# Antibody substitutions against a DUF2007 domain

The target is a DUF2007 domain-containing protein from Streptosporangiales.

Target sequence: MDAIMMLGWLLEHDVNALIRVDAERGGIRPWTFHASGGPQDDRWTVRADAYSAEECLQQVRKALRAHGLDLPEQGS

Starting Fv, numbered sequentially along each chain: VH: EVQLVESGGGLVQPGGSLRLSCAASGFTFSSNDLTWVRQAPGKGLEWVSVIDFIGDINYADSVKGRFTISRHNSKNTLFLQMNSLRAEDTAVYYCARQTPRDVIDVWGQGTTVTVSS VL: DIQMTQSPSSLSASVGDRVTITCRASQSNDNPLNWYQQKPGKAPKLLIFADSRLYTGAPSRFSGSGSGTDFTLTISSLQPEDFATYYCQQLDDDLSITFGQGTKLEIK

Folding the sequences together gives this model.
């Protein structure tokens, strides 16, 4: 799944999200994902920091599944 | 050169309040997680609080409800408001940058807080 | 909550010695372990991150190893400037951080 499709899917499910790379980290897990969602009086958040985009996505899928969000498979 | 400079430490009575400041330079402040770590005299390092780049906050149980971390991204400044101070809060307080959430790669030189009657 | 116990609490060693410091976590998690050096009267500084990666500018005589609950910092040939206290550190659940209690290394 590419990152733009993932962010679009999250938007459709009322999830605030970002993915970024930070070149100032000196190579220490430069990829970051952050998301938040849920009812306004009971918000949840998840975060992943990784050495590669692929590792970041794997952590994202696991974290979002814990909140009942199953990202579509690749290409969906 | 990345720098963090703490200020605002001093002598304060138990039950009092104190506000620490940390001036940052040499990096994109708004994109980084910032933390406070303290060290009581002759003791080890104790994590106090973190505020991440989104603004999510957490505190050590020992300070929860008494301390408030905040940041002013436009002024490159991190703050720690300390209320209801106790003798066990006596320590050197370090401002630090986390890169990312778990690695603390930049430390200030610390500011000393002494809570004594 | 993860508690980290360092061993030994203190030690004395001679210049040129190989020194080993251990850090044991009370439970395993997926978070990597970092090592810091603190000289007397100075702020700590990062030495090793991600279990075994040497931070930029740290001397190559320092190495980290281990996984799970058991981690080791090794100094291959002790130098006079290595007199310091060494801390291990790991991210606990959520945003909290836990440090080991420290190991004081004295050069004799």
């Amino acid at each position: 799944m590419d990152a733009i499709m993932m962010l679009g899917w999250l938007l459709e499910h009322d999830v605030n999200a970002l993915i970024r790379v930070d070149a100032e980290r000196g190579g220490i897990r430069p990829w970051t994902f952050h998301a938040s969602g849920g009812p306004q009086d009971d918000r949840w958040t998840v975060r992943a920091d990784a050495y590669s985009a692929e590792e970041c996505l794997q952590q994202v899928r696991k974290a979002l599944r814990a909140h009942g969000l199953d990202l579509p498979e690749q290409g969906s | 050169e990345v720098q963090l400079v703490e200020s605002g430490g001093g002598l304060v009575q138990p039950g009092g309040s104190l506000r620490l400041s940390c001036a940052a330079s040499g990096f994109t402040f708004s994109s980084n997680d910032l933390t406070w770590v303290r060290q009581a005299p002759g003791k080890g390092l104790e994590w106090v609080s973190v505020i991440d780049f989104i603004g999510d906050i957490n505190y050590a149980d020992s300070v929860k409800g008494r301390f408030t971390i905040s940041r002013h991204n436009s002024k490159n400044t991190l703050f720690l408001q300390m209320n209801s101070l106790r003798a066990e809060d006596t320590a050197v307080y370090y401002c630090a940058r986390q890169t990312p959430r778990d690695v603390i790669d930049v430390w200030g030189q610390g500011t000393t807080v002494t809570v004594s009657s | 909550d993860i508690q980290m116990t360092q061993s030994p609490s203190s030690l004395s060693a001679s210049v040129g010695d190989r020194v080993t410091i251990t850090c044991r976590a009370s439970q395993s998690n997926d978070n990597p372990l970092n090592w810091y050096q603190q000289k007397p009267g100075k702020a700590p500084k990062l030495l090793i991150f991600a279990d075994s990666r040497l931070y930029t500018g740290a001397p190559s005589r320092f190495s980290g190893s281990g996984s799970g609950t058991d981690f080791t910092l090794t100094i291959s040939s002790l130098q006079p400037e290595d007199f310091a206290t060494y801390y291990c550190q790991q991210l606990d659940d959520d945003l909290s951080i836990t440090f080991g209690q420290g190991t004081k290394l004295e050069i004799k």

Every statement about binding here is inferred from computed structures, and nothing has been measured.

## Around target R47 and R29

Round 1 changes D to E at position 33 of VH (CDR-H1) and R to M at position 53 of VL (CDR-L2). The variant ranks about level with the starting Fv, which remains the working design. VH E33 keeps the salt bridge to target R47, so this strand residue appears to accept either length of acid. VL M53 gives up the arginine's contact with target Y51 at no evident net cost.

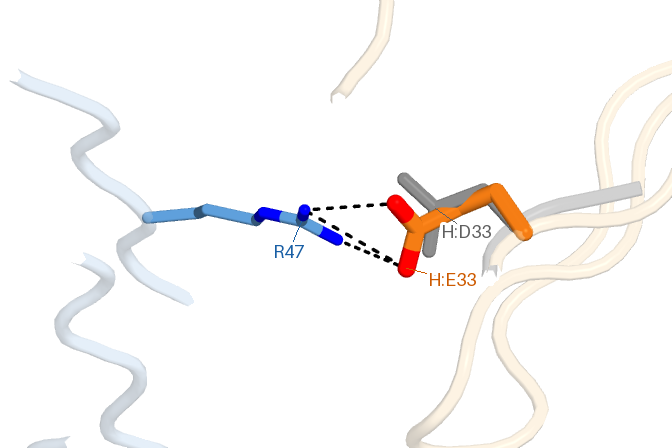
VH D to E at position 33 beside target R47, with the old side chain gray, the new one orange and target residues blue. Throughout, dashed lines are the polar contacts of just the one model drawn; the discussion ignores those that don't recur across predictions.

Round 2 makes two substitutions in CDR-H1, N to Y at position 32 and D to G at position 33, and ranks worse. VH N32 only grazes target E24, whereas VH D33 pairs with target R47. The variant cannot be placed reliably on the target. Losing the acid is a plausible cause, but the bulky tyrosine could also be responsible.

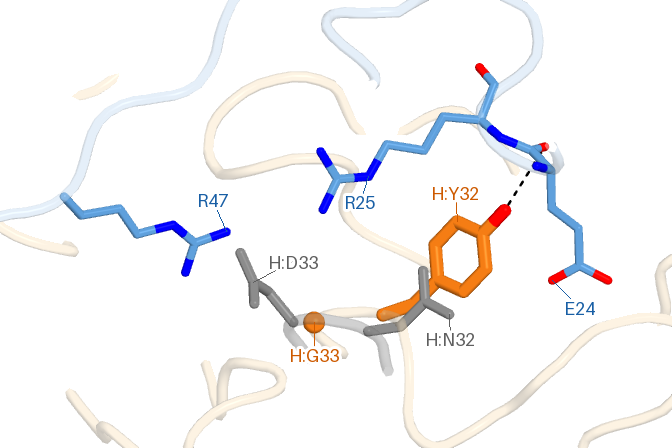
VH N to Y at position 32 and D to G at position 33, with target E24, R25 and R47.

In round 3, VH takes D to E at position 56 (CDR-H2) and P to S at position 100 (CDR-H3). Predicted binding is essentially unchanged, and neither is kept. VH E56 loses the hydrogen bond to target H34 and merely brushes it and T45. Where the proline lies against target I28, R29 and D49, serine keeps the latter two and adds a backbone hydrogen bond to R29. Elsewhere, VH T99 reaches target I28 and VH D52 loses its salt bridge to R47, so gains and losses may cancel.

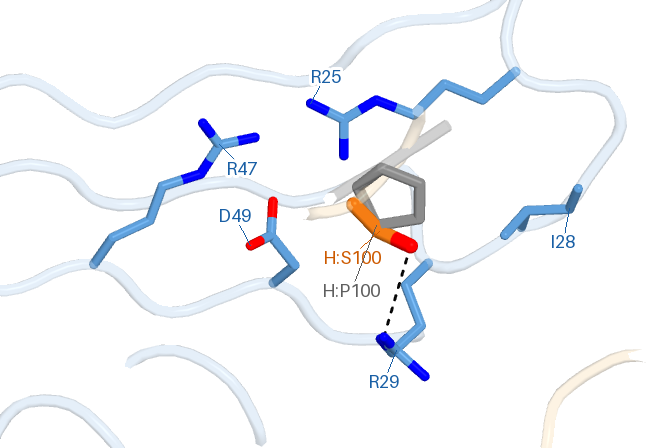
VH P to S at position 100, with target R25, I28, R29, R47 and D49.

Round 4 pairs S to T at position 31 of VH (CDR-H1) with P to I at position 100. The result is a predicted loss. No dependable binding arrangement emerges, leaving the fate of the VH S31 backbone hydrogen bond to target R20, and of the proline's contacts, unknown. Both new side chains branch close to the backbone, and either might crowd its site.

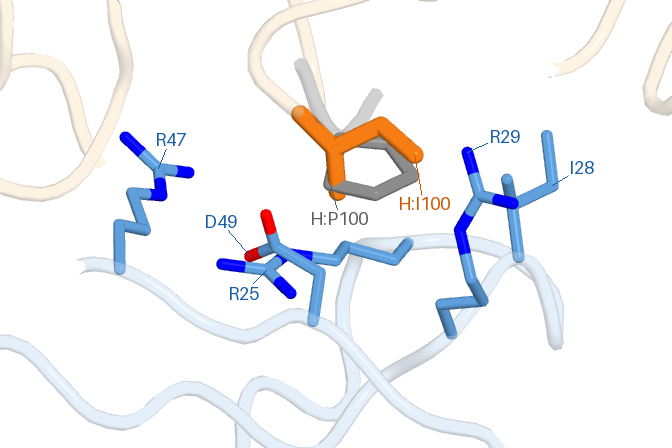
VH P to I at position 100, with target R25, I28, R29, R47 and D49.

## CDR-H2 and the target's strands

With F to N at position 53 of VH, round 5 is less likely to bind, by the model. The phenylalanine rests against target L18, R20, T32 and R47, and without it the complex has no trustworthy placement. A small polar amide probably cannot replace a ring that covers leucine and the nonpolar stems of arginines.

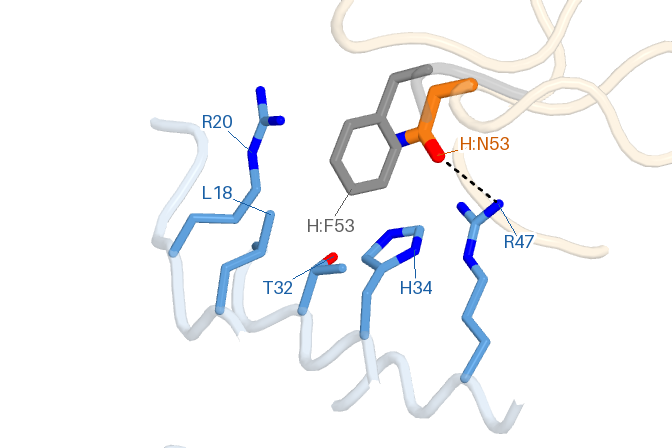
VH F to N at position 53, with target L18, R20, T32, H34 and R47.

Round 6 tries I to N at position 54 of VH, and the ranking holds steady. Asparagine sits against target H34 as isoleucine does and adds a hydrogen bond. Histidine can partner polar or nonpolar groups, which may explain the tolerance. The working design keeps isoleucine.

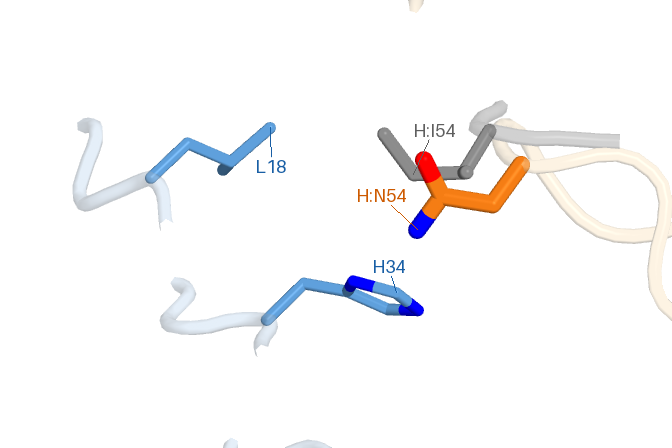
VH I to N at position 54, with target L18 and H34.

## Target R29, R20 and their neighbors

Round 7 introduces P to D at position 32 of VL (CDR-L1). It ranks better and becomes the working design. Proline simply lies against target R29, while aspartate forms a salt bridge with it. This loop arginine already pairs with VH D102, and its broad charged tip seems to welcome another acid. VH P100 also gains contact with target R25.

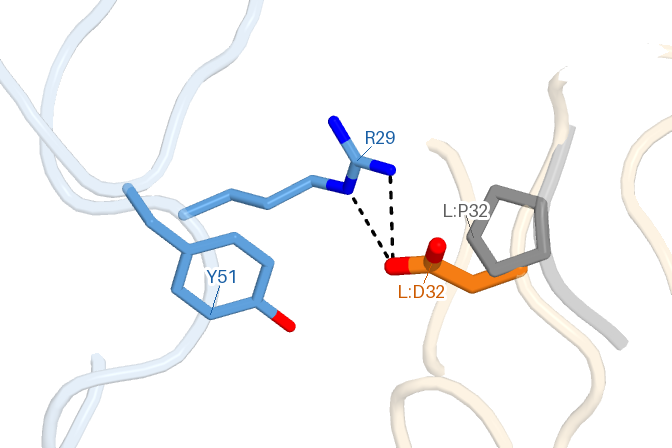
VL P to D at position 32, with target R29 and Y51.

Round 8 combines S to N at position 31 of VH with T to L at position 99 (CDR-H3). Predicted binding is stronger, and both are carried forward. VH N31 retains the backbone hydrogen bond to target R20, adding a side-chain hydrogen bond and closer packing. VH L99 meets target R25 and I28 as threonine does, but offers more nonpolar surface. Meanwhile, VH P100 trades packing against target R29 for a backbone hydrogen bond, and VL Y55 loses target I28. This round alone cannot divide the credit.

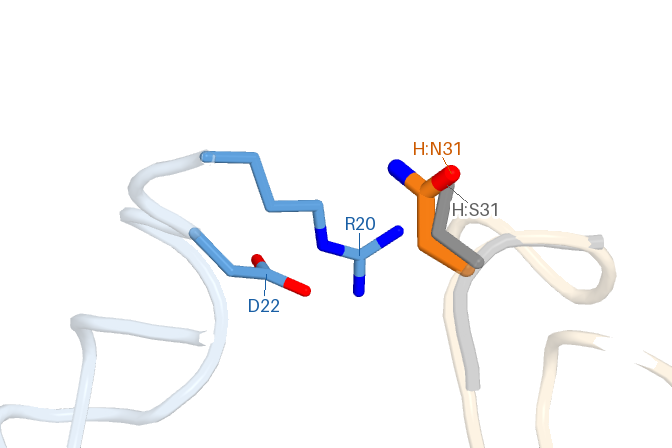
VH S to N at position 31, with target R20 and D22.

## CDR-H3 and the helix at target E24

In round 9, VH receives T to S at position 28 (CDR-H1) and P to Y at position 100. The predicted loss is large. VH S28 preserves the hydrogen bonds to target E24. VH Y100 lies against target R47 and D49, without the proline's contact with R25 or its backbone bond to R29. VH V103 loses target I28 and VH N31 loses its side-chain bond to R20, although VL F49 and Y55 gain contacts. The ring may be displacing CDR-H3, but the two substitutions are not separated here.

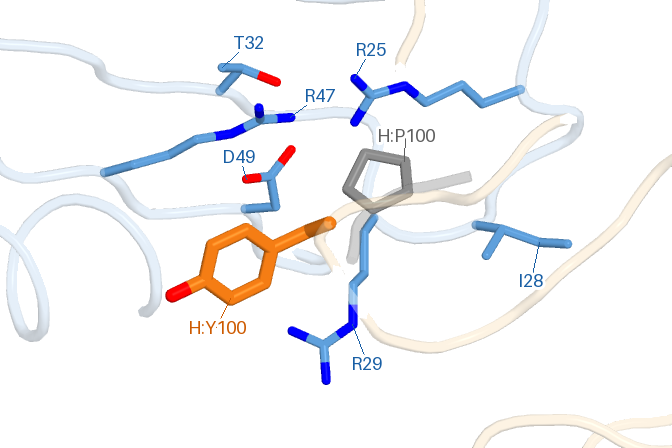
VH P to Y at position 100, with target R25, I28, R29, T32, R47 and D49.

Round 10, R to P at position 101 of VH, ranks lower. The arginine lies against target R47 and D49, despite sharing R47's charge. Proline touches target R29 instead, and VH P100 loses its backbone bond to that residue. Consecutive prolines may stiffen the loop unfavorably, outweighing any relief from charge repulsion.

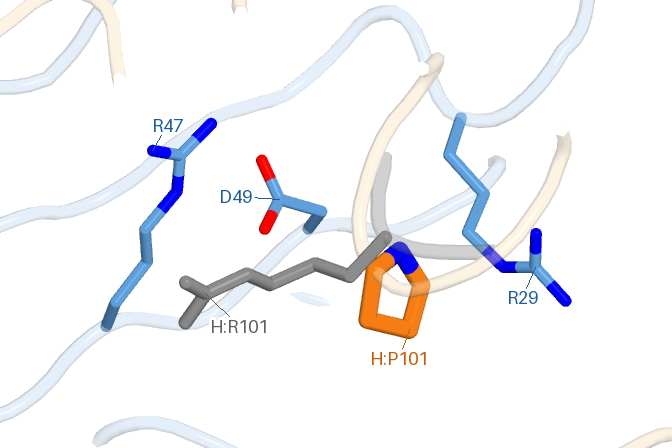
VH R to P at position 101, with target R29, R47 and D49.

Round 11 tests T to S at position 28 of VH alone and shows no clear predicted change, so threonine stays. The backbone and hydroxyl still hydrogen-bond to target E24, though VH N31 again loses its side-chain bond to R20. This points to the tyrosine at position 100 as the main cause of the loss in round 9.

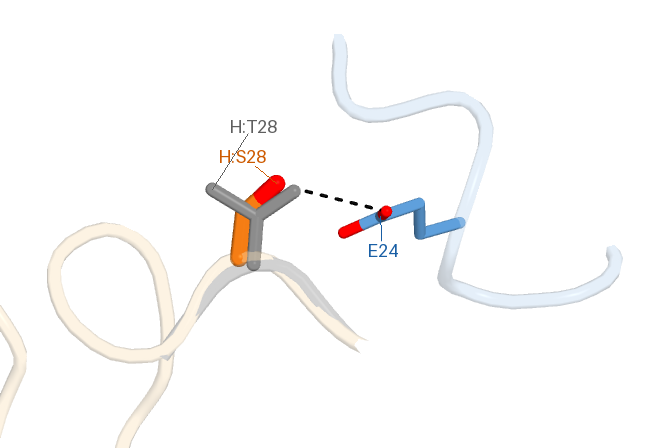
VH T to S at position 28, with target E24.

In round 12, F to W at position 27 of VH (CDR-H1) weakens predicted binding. Either ring only skims target E24, so the contacts do not explain the result. This position often supports the fold of CDR-H1, which a larger ring might disturb.

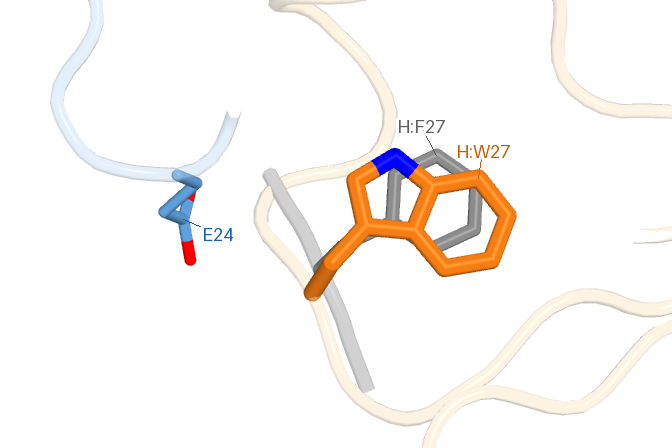
VH F to W at position 27, with target E24.

Round 13 makes the substitution R to M at position 101 of VH. It ranks alongside the working design and is not adopted. Methionine stays against target D49 but loses both the contact and the charge repulsion with R47, while VL Y55 regains target I28. Read with round 10, this suggests that a long, flexible side chain matters more here than positive charge.

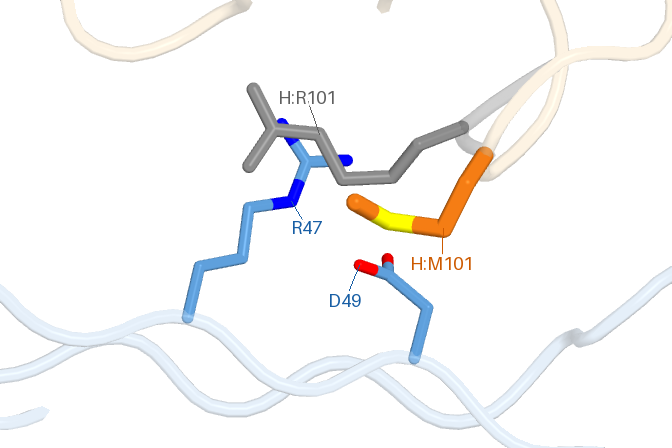
VH R to M at position 101, with target R47 and D49.

## Across the VH loops

Round 14 changes F to A at position 53 of VH and ranks worse. Alanine loses target L18, R20 and T32 and hardly reaches R47. Since a polar and a nonpolar replacement both fall short, the ring's size and flat surface are probably what count.

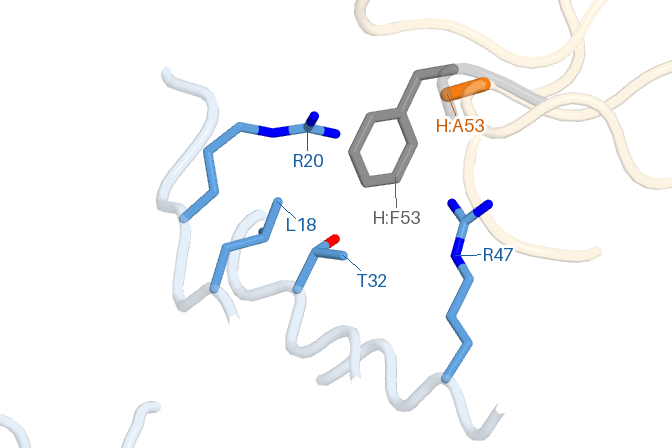
VH F to A at position 53, with target L18, R20, T32 and R47.

Round 15 reverses an earlier substitution with N to S at position 31 of VH. The rank scarcely moves, and asparagine is retained. Serine keeps only the backbone hydrogen bond to target R20, so asparagine's extra contacts seem to add little. By inference, VH L99 supplies most of the gain in round 8.

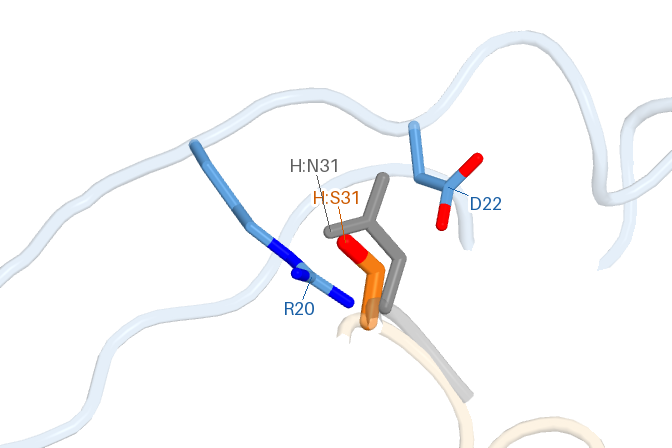
VH N to S at position 31, with target R20 and D22.

For round 16, T to K at position 28 of VH leaves predicted binding much as it is, and the working design stands. Lysine keeps the backbone bond to target E24 but loses the side-chain bond and forms no salt bridge. VL Y55 again touches target I28. Placing an opposite charge nearby does not guarantee an ion pair.

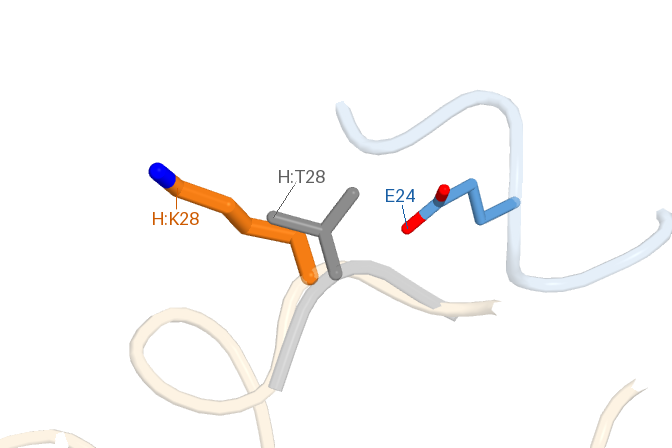
VH T to K at position 28, with target E24.

Round 17 tries P to G at position 100 of VH. It ranks higher and becomes the working design. Glycine gives up the proline's packing and its backbone bond to target R29, only brushing R25, R29, R47 and D49. However, VL F49 gains target Y51, VL Y55 regains I28, and VH R101 now forms a salt bridge with D49 and a hydrogen bond to the backbone of R47. A smaller, more flexible residue may let its neighbors settle closer. That would fit the neutral variant containing serine and the losses with those containing isoleucine or tyrosine.

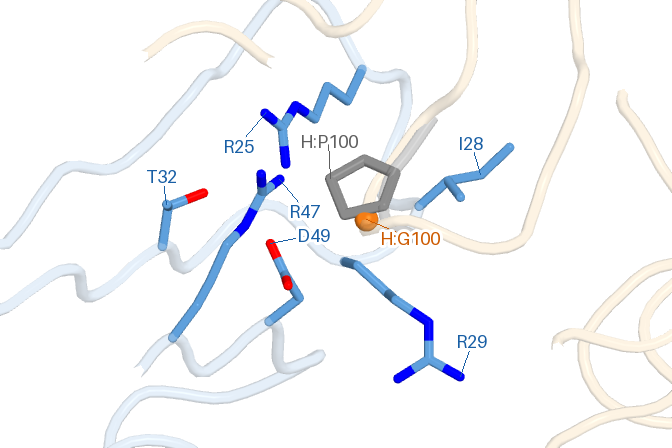
VH P to G at position 100, with target R25, I28, R29, T32, R47 and D49.

## What the target favors

The best design carries VH N31, L99 and G100 together with VL D32. It ranks far better than the starting Fv, and its predicted interface is moderately confident.

Final sequence: VH: EVQLVESGGGLVQPGGSLRLSCAASGFTFSNNDLTWVRQAPGKGLEWVSVIDFIGDINYADSVKGRFTISRHNSKNTLFLQMNSLRAEDTAVYYCARQLGRDVIDVWGQGTTVTVSS VL: DIQMTQSPSSLSASVGDRVTITCRASQSNDNDLNWYQQKPGKAPKLLIFADSRLYTGAPSRFSGSGSGTDFTLTISSLQPEDFATYYCQQLDDDLSITFGQGTKLEIK

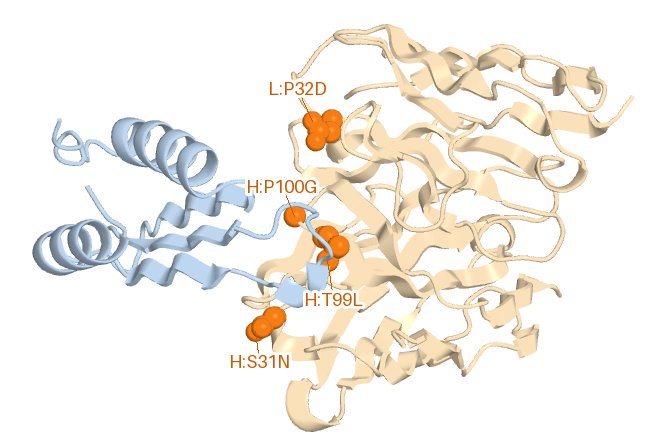
The whole final complex, with the target pale blue, the binder pale orange and side chains that differ from the start as orange spheres.

The predictions favor acids facing the target's arginines: VH D33 and D52 at R47, and VH D102 and VL D32 at R29. They favor an aromatic ring at VH position 53, spanning the strand surface around target L18, R20 and T32. Target I28 is covered by VH L99 and V103 and by VL F49 and Y55, with leucine the likely preference over threonine at position 99. Within CDR-H3, glycine does best at position 100, followed by a long, flexible side chain at 101.

There is more latitude at VH positions 28 and 31, where backbone hydrogen bonds to target E24 and R20 survive several side-chain changes, and at VH position 54. The predictions argue against shrinking VH F53, enlarging VH F27, adding bulk at VH position 100 or placing proline at 101. Removing the acid at VH position 33 also looks risky, although that substitution is never tested alone.